Mutations in a minibinder against YdeE

This site asks a binder to cover nonpolar side chains and exposed backbone while accommodating charges of both signs around them. The target is the predicted transcriptional regulator YdeE from Bacteroidota, and the sequence shown may be a single domain of it. Nothing here is measured; all structures and outcomes are computed.

Target sequence: MPSATFAGFHLAGLKLKDKTTNANGRSGIDCGNHWQAFEKGNYAERIHEKVNDDIYAVYFEYEGDHTQPYSYFIGCLVKEAASVPGDMDHLFIPAGEYRHIVARGTMPDCVAGEWKKIWKSDLERGYRYDFEVYDERSRDWSDATVDIYLS

Starting binder, a helical chain of 85 residues: NDDDDLPDVSEKEKREINKKAVKLLGKSGDRIAFYFIAILYQFSNKYSKKFFREVAKAKSPKDVVAITNKLFEETQKRVDEDEKN

Structure prediction before any mutation:
């Protein structure tokens, strides 16, 4: 499985207030509503010191494996913690090796489908920080490309 | 519940219905409908089969948006009510 090395980086954005779960579709509601809030609030435009327009969706603070509660965050890359606006949240993604998976196809199935494969696999996972990167290739939902990184 | 009488929607059917709905919306700019479809797509049949059965009949972007907004609100209420119990 391919991997990518990250030097550690900072995100400015919004942390979902409460942990969510995959049970009963709760995470679909919580994460989807979080995306809606991020978009409607124009938070990406308000992060004036963002490095680029890519959006990161982060799964972290797992209480176990993918069947247990976890935290969720949506934001943009900034150079340092000081670049995070005072009314937003900061998240630091640690340096390290991340397994790299590319989701390609119609949203949301292409991303959801890759997660289902990951959950059914015997891939060793740390359940530390997992994230998705949404760049320009994700804008056409009928033919999207999304990078998924696992730690 | 009237929704419980509807036939279940298979995962293959969900993918096909989603592809049609996304294609109808295109790059129309209605991003709220895209997010609600993504949310509804992930629910089990207990919560989502009415949405899939209704949106499969949509013939226009306006139909997709109207169906999605209405059924997202109804589905969110049902999930919230079930979690209180």
């Amino acid at each position: 499985m391919p991997s990518a090395t990250f030097a550690g980086f900072h995100l400015a954005g919004l942390k979902l207030k409460d942990k969510t779960t995959n049970a009963n579709g709760r995470s679909g509601i919580d994460c989807g509503n979080h995306w809606q809030a991020f978009e409607k609030g124009n938070y990406a435009e308000r992060i004036h010191e963002k490095v680029n327009d890519d959006i990161y969706a982060v799964y972290f603070e797992y209480e176990g494996d993918h069947t247990q509660p976890y935290s969720y965050f949506i934001g943009c890359l900034v150079k340092e913690a000081a670049s995070v606006p005072g009314d937003m949240d900061h998240l630091f993604i640690p340096a390290g090796e991340y397994r790299h998976i590319v989701a390609r196809g119609t949203m949301p199935d292409c991303v959801a489908g890759e997660w289902k494969k990951i959950w059914k696999s015997d891939l060793e996972r740390g359940y530390r920080y997992d994230f998705e990167v949404y760049d320009e290739r994700s804008r056409d939902w009928s033919d999207a490309t999304v990078d998924i990184y696992l730690s | 519940n009237d929704d419980d009488d509807l036939p279940d929607v298979s995962e293959k059917e969900k993918r096909e219905i989603n592809k049609k709905a996304v294609k109808l919306l295109g790059k129309s700019g209605d991003r709220i409908a895209f997010y609600f479809i993504a949310i509804l797509y992930q629910f089990s049949n207990k919560y989502s089969k009415k949405f899939f059965r209704e949106v499969a009949k949509a013939k226009s972007p306006k139909d997709v948006v109207a169906i999605t907004n209405k059924l997202f609100e109804e589905t969110q209420k049902r999930v919230d009510e079930d979690e209180k119990n």

Each candidate is compared with the parent sequence, meaning the best design so far. All mutations are in the binder.

1. The candidate has proline in place of Ser44, a loop residue with no lasting target contact. Modeling suggests that the binder retains its affinity. Pro44 also stays clear of the target, so the loop seems to tolerate a stiffer residue. Binder Glu83 stops resting against target Arg26 at no evident cost. The parent sequence stands.

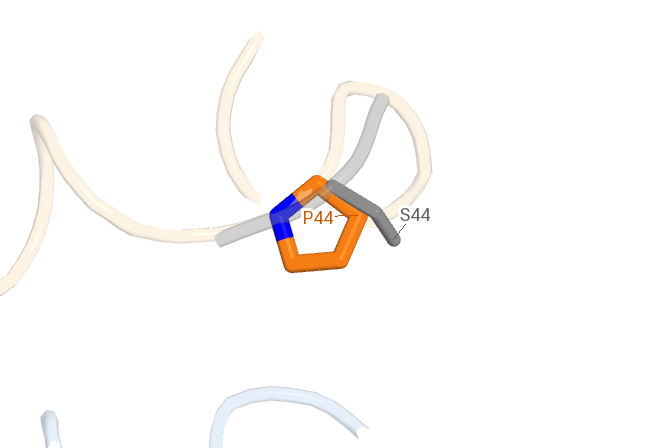
Proline in place of Ser44, with the old side chain gray and the new one orange; target residues, blue in close-ups, are too distant to appear here. The close-ups each come from a single predicted structure, whose polar contacts are dashed; the discussion ignores those that don't recur across predictions.

2. Tyrosine in place of Asn18 comes with asparagine in place of Phe43. Asn18, in helix 1, hydrogen-bonds to the backbone of target Met107, while the loop residue Phe43 lies against target Gly25 and Ile29. The way I see the prediction, this pair is a large loss for binding. No reliable bound arrangement emerges, and both mutations are dropped. A bulky ring probably cannot reproduce the short amide's backbone bond, but either mutation could be responsible.

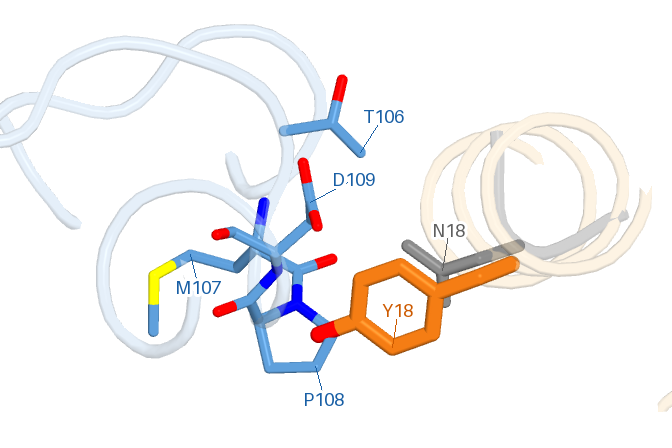
Tyrosine in place of Asn18, overlaid on the parent's pose, with target Thr106, Met107, Pro108 and Asp109.

3. Helix 4 takes glutamate in place of Asp80 and leucine in place of Glu83. Both original residues form salt bridges with target Arg26. Once this variant is considered, binding is expected to decrease relative to the parent sequence, which stays. The binder cannot be placed with confidence. Removing one carboxylate and lengthening the other side chain may spoil the pairing with the arginine, though the two effects cannot be separated.

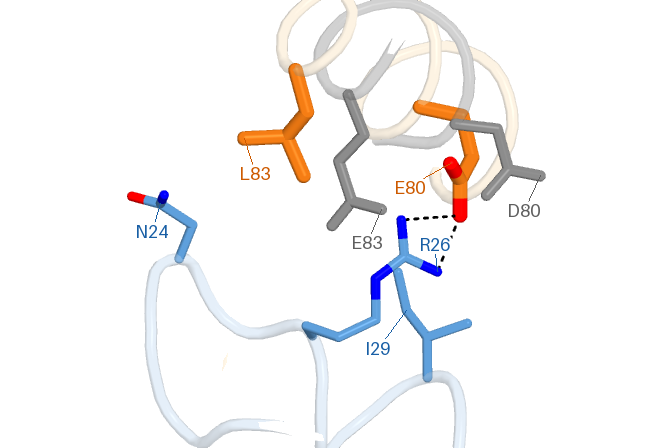
Glutamate in place of Asp80 and leucine in place of Glu83, with target Asn24, Arg26 and Ile29.

4. The mutation is threonine in place of Lys27, a helix 1 residue that touches target Asp140. When introduced into this binder, it has essentially no effect on predicted binding. Thr27 loses that contact, and several packing contacts shift elsewhere. The contact with target Asp140 appears dispensable, and the parent sequence is unchanged.

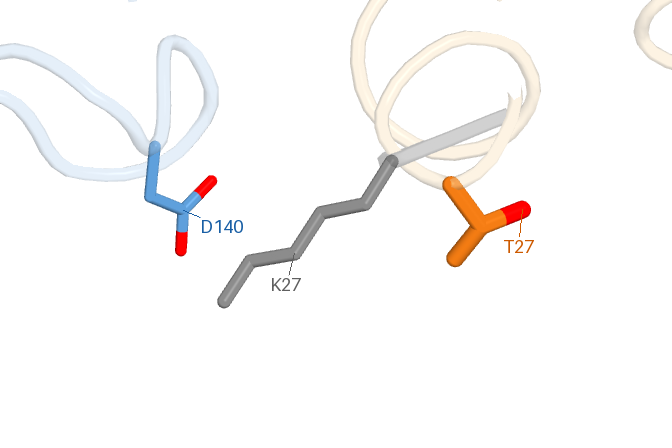
Threonine in place of Lys27, with target Asp140.

5. The same position beside target Asp140 takes arginine in place of Lys27. Following this mutation, the modeled complex is about equally stable. Arg27 forms a salt bridge with the aspartate, but an ion pair at an interface's edge may only repay the cost of shedding water. Lys27 stays.

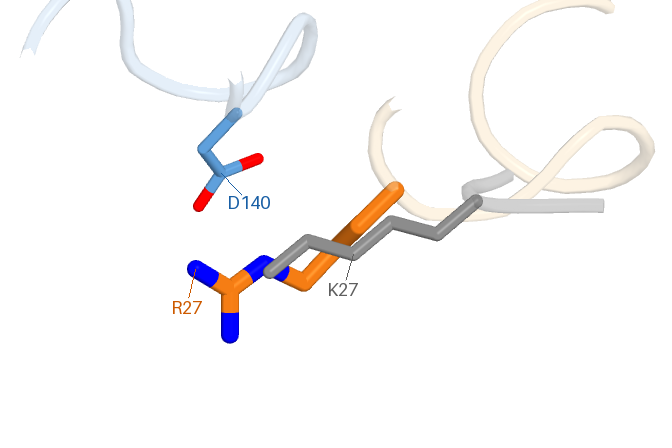
Arginine in place of Lys27, with target Asp140.

6. Helix 2 takes methionine in place of Phe34, which rests on target Trp141, and phenylalanine in place of Ile37, which has no consistent partner on the target. Modeling suggests that the binder gains affinity. Met34 keeps the tryptophan contact, and Phe37 reaches target Pro108. Aromatic rings pair well with proline, a plausible source of the gain, although neither mutation is tested alone. Both enter the parent sequence.

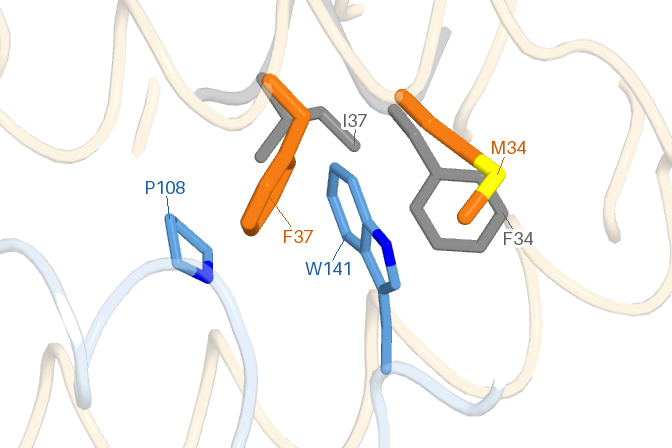
Methionine in place of Phe34 and phenylalanine in place of Ile37, with target Pro108 and Trp141.

7. This candidate carries threonine in place of Tyr47, a helix 3 residue without a persistent target contact. As I read the prediction, it is a loss for binding. Thr47 makes no steady contact either, so the contacts do not explain the result. A small, beta-branched residue might support the binder's own fold less well. Tyr47 is retained.

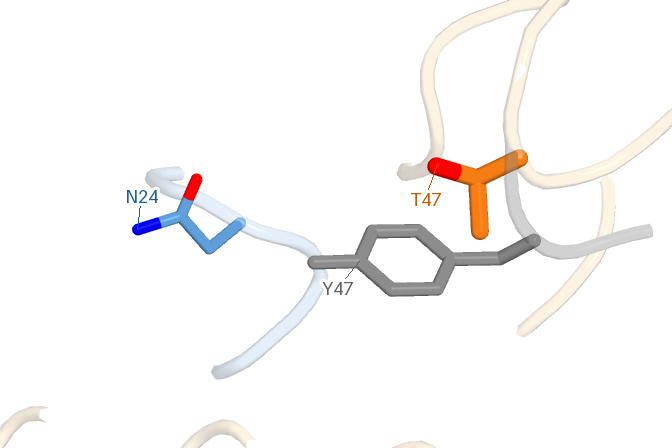
Threonine in place of Tyr47, with target Asn24.

8. Helix 4 takes glutamine in place of Val79, which sits against target Ile29. For this variant, binding is expected to fall below that of the parent sequence. Gln79 only grazes the isoleucine, and binder Glu83 loses its salt bridge to target Arg26. A flexible polar side chain probably suits this nonpolar spot less well than valine, which stays.

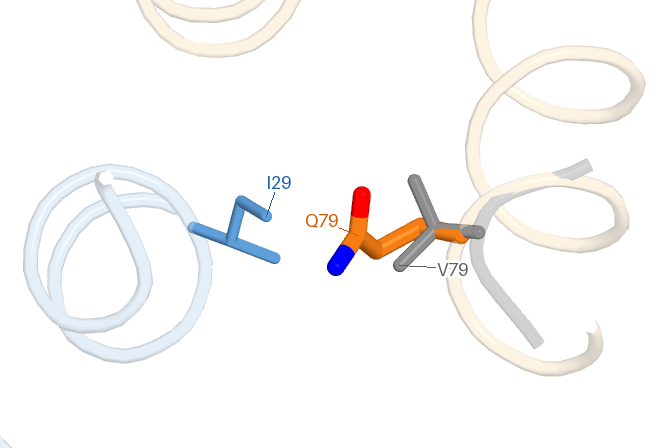
Glutamine in place of Val79, with target Ile29 and the parent overlaid on the candidate's pose.

9. The mutation is glutamine in place of Phe43, the loop residue now leaning on target Ile29. Introduced into this binder, it improves predicted binding. Gln43 hydrogen-bonds to the backbone of target Gly25. At target Glu39, binder Tyr35 gains a hydrogen bond while binder Arg31 loses some packing. A slimmer, more flexible side chain may fit beside the target loop better than a rigid ring. Gln43 is carried forward.

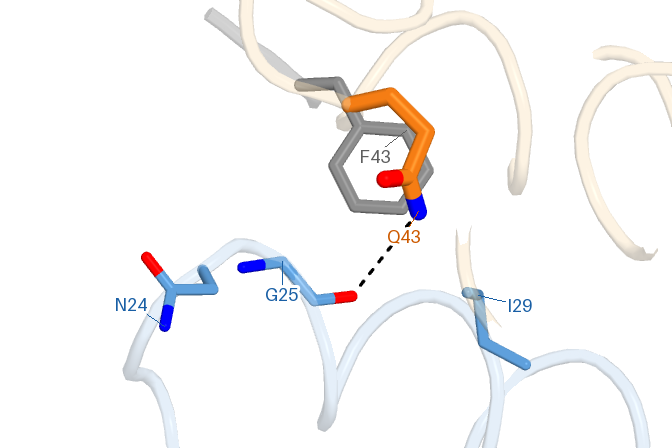
Glutamine in place of Phe43, with target Asn24, Gly25 and Ile29.

10. Helix 2 takes alanine in place of Phe36, whose ring contacts target Gln36. Following this mutation, the complex is predicted to be more stable. Ala36 hardly reaches the glutamine, but the backbone of binder Ile32 now hydrogen-bonds to it. Binder Arg31 and Ile32 settle against target Glu39, which loses its hydrogen bond to binder Tyr35. The ring may have been holding the helices apart. Ala36 joins the parent sequence.

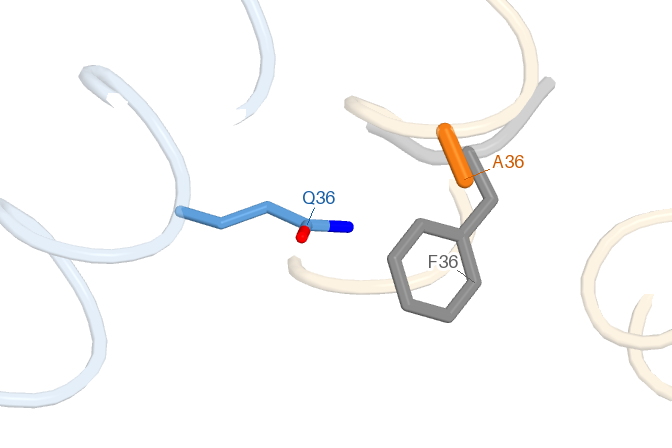
Alanine in place of Phe36, with target Gln36.

11. The candidate has lysine in place of Arg15, which lies against target Asp109 from helix 1. Modeling suggests that the binder keeps about the same affinity. Lys15 only brushes the aspartate, so close packing seems unimportant here, at least while the positive charge remains. Arg15 stays.

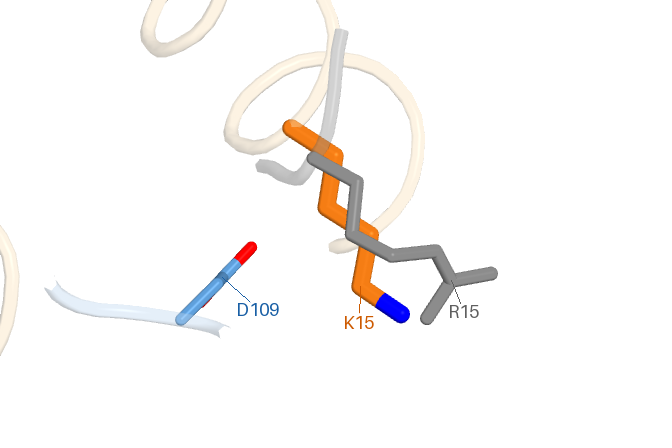
Lysine in place of Arg15, with target Asp109.

12. Tyrosine in place of Asn18 is paired with tyrosine in place of Ile39. Asn18 bonds to the backbone of target Met107, and Ile39, in helix 2, covers target Gly28, Ile29 and Gly32. To my eye, the computed result is a large loss for binding. The model finds no trustworthy pose, and the pair is set aside. Either ring could crowd the target's backbone. Both candidates containing Tyr18 fare very poorly, which casts suspicion on it without isolating it.

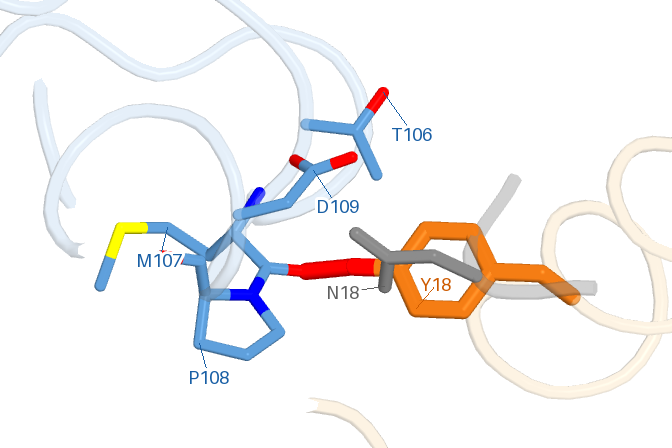
Tyrosine in place of Asn18, with target Thr106, Met107, Pro108 and Asp109.

13. Helix 2 takes histidine in place of Arg31, which lies along target Glu39 and forms a salt bridge with it. With this variant, binding is expected to decrease relative to the parent sequence. His31 still touches the glutamate, but offers a hydrogen bond instead of the ion pair. Histidine is shorter and mostly neutral, so charge and reach probably matter. Arg31 is kept.

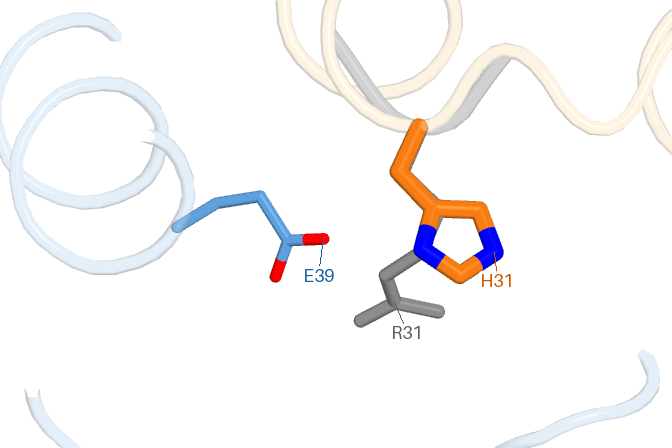
Histidine in place of Arg31, with target Glu39.

14. The mutation is leucine in place of Ile39, opposite target Gly28, Ile29 and Gly32. When introduced into this binder, it impairs predicted binding. Leu39 keeps the latter two contacts but loses target Gly28. Since the isomers are alike in size, shape is the likely cause: leucine branches farther out and may sit awkwardly against the target helix. The parent sequence stands.

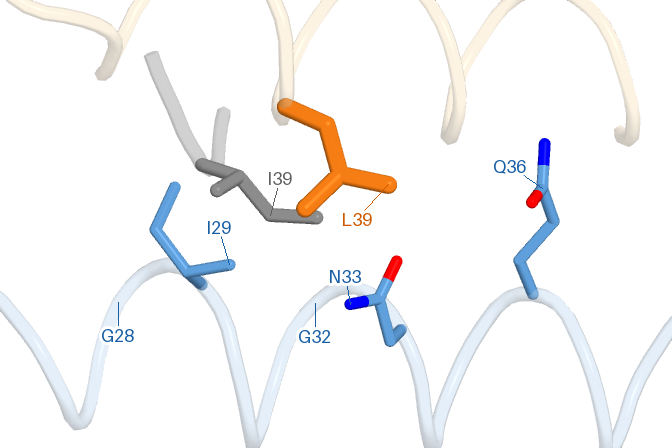
Leucine in place of Ile39, with target Gly28, Ile29, Gly32, Asn33 and Gln36.

15. This candidate has glycine in place of Ile39, which again starts out touching target Gly28, Ile29 and Gly32. Following the mutation, the modeled complex is far more stable. Gly39 scarcely meets target Gly28, yet contacts appear elsewhere: binder Lys19 with target Thr106, binder Tyr47 with target Gly25, and binder Phe72 with target Ile29. Glycines let helices approach closely, so removing the side chain probably seats a wider surface, outweighing glycine's usual cost in a helix. Gly39 is carried forward.

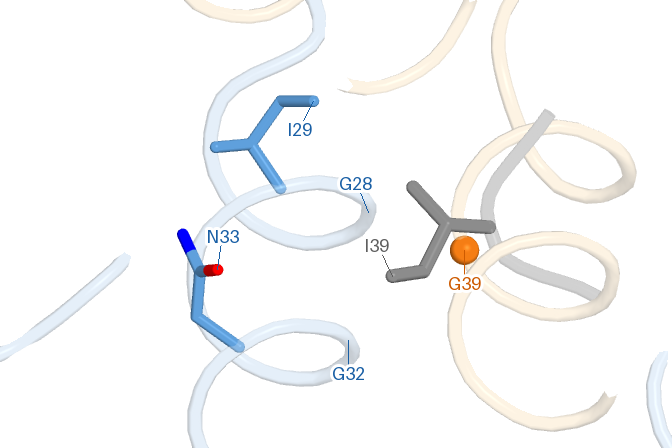
Glycine in place of Ile39, with target Gly28, Ile29, Gly32 and Asn33.

16. Helix 4 takes aspartate in place of Glu83, a salt-bridge partner of target Arg26. Modeling suggests that the binder retains its affinity. Asp83 preserves the bridge, and binder Val79 picks up contact with target Ile29. The flexible arginine can apparently meet an acid of either length. Glu83 stays.

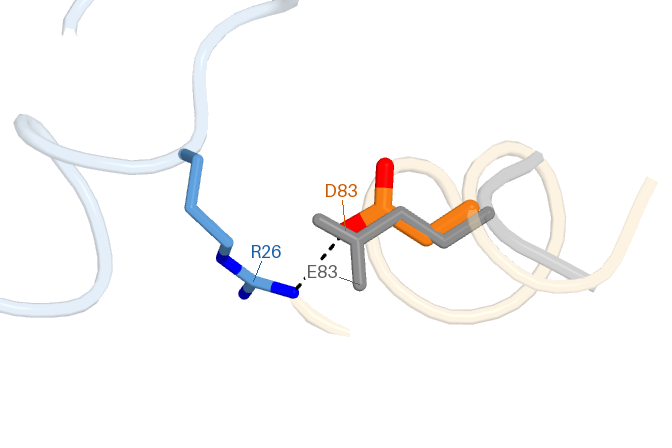
Aspartate in place of Glu83, with target Arg26.

17. The mutation is serine in place of Lys23, a helix 1 residue in glancing contact with target Ser142. The way I see it, this is a non-event for predicted binding. Ser23 has no regular target contact, and the original one was probably too marginal to matter. The parent sequence is unchanged.

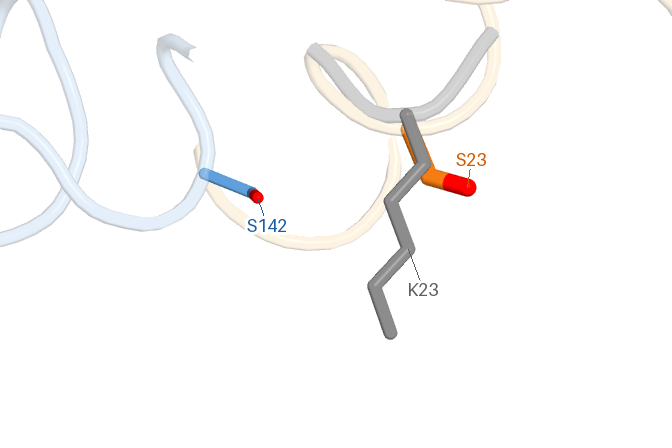
Serine in place of Lys23, with target Ser142.

18. Helix 2 takes valine in place of Phe37, whose ring rests on target Pro108. Once this variant is considered, binding is expected to drop relative to the parent sequence. Val37 falls almost short of the proline. Among other shifts, binder Asn18 loses a hydrogen bond to the backbone of target Asp109, and binder Tyr47 and Val79 leave target Gly25. The ring seems both to cover the proline and to help orient the binder, and Phe37 is retained.

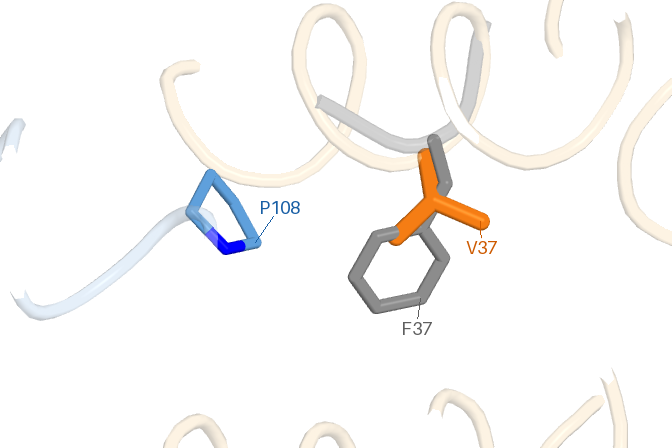
Valine in place of Phe37, with target Pro108.

19. The candidate has methionine in place of Gln43, the loop residue that touches target Gly25 and hydrogen-bonds to its backbone. Introduced into this binder, it leaves predicted binding about the same. Met43 lies against target Gly25 and Ile29, while binder Tyr47 and Thr75 lose their respective contacts with those residues. Packing may substitute for the hydrogen bond, suggesting that a flexible, slender shape is the useful shared feature. Gln43 stays.

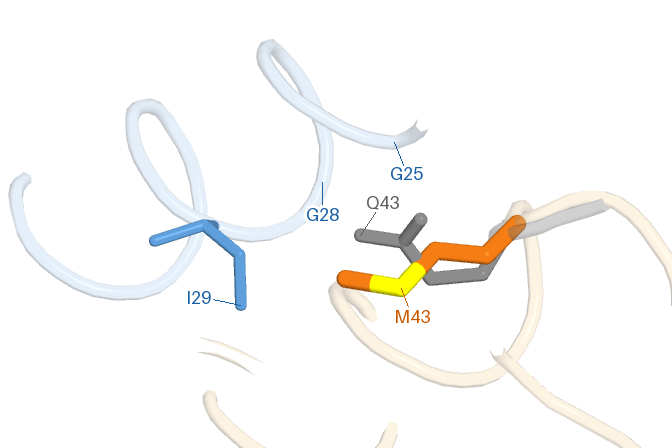
Methionine in place of Gln43, with target Gly25, Gly28 and Ile29.

The best design overall is candidate 15, which differs from the start by Met34, Ala36, Phe37, Gly39 and Gln43. It is predicted to bind far better than the starting binder, and its interface is modeled with confidence.

Final sequence: NDDDDLPDVSEKEKREINKKAVKLLGKSGDRIAMYAFAGLYQQSNKYSKKFFREVAKAKSPKDVVAITNKLFEETQKRVDEDEKN

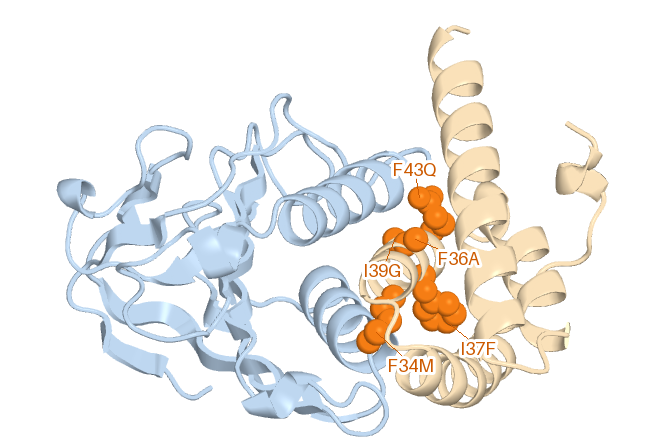
The whole final complex, with the target pale blue, the binder pale orange and the side chains that differ from the start as orange spheres.

The predictions favor a binder whose helix 2 is small where it faces the target helix running from Gly28 to Gln36, with glycine at binder position 39 and alanine at 36. Beside target Pro108 they favor more bulk, with phenylalanine at binder position 37. Binder Val22, Met34, Tyr35, Ala38 and Tyr41 complete the modeled cover over target Pro108 and Trp141, although their individual contributions are untested. Flexible glutamine or methionine suits binder position 43, while tyrosine is preferred to threonine at 47 and valine to glutamine at 79.

Around this core, the favored design keeps binder Asn18 on the backbone of target Met107 and Asp109, binder Arg31 against target Glu39, and acids at binder positions 80 and 83 against target Arg26, with either acid serving at 83. Binder positions 15, 23, 27 and 44 are indifferent to the mutations tried. The predictions argue against bulk at binder positions 36 and 39, a small side chain at 37 and loss of the salt bridge at 31. Less certainly, because the mutations come in pairs, they also disfavor tyrosine at binder position 18 and disturbing both acids that face target Arg26.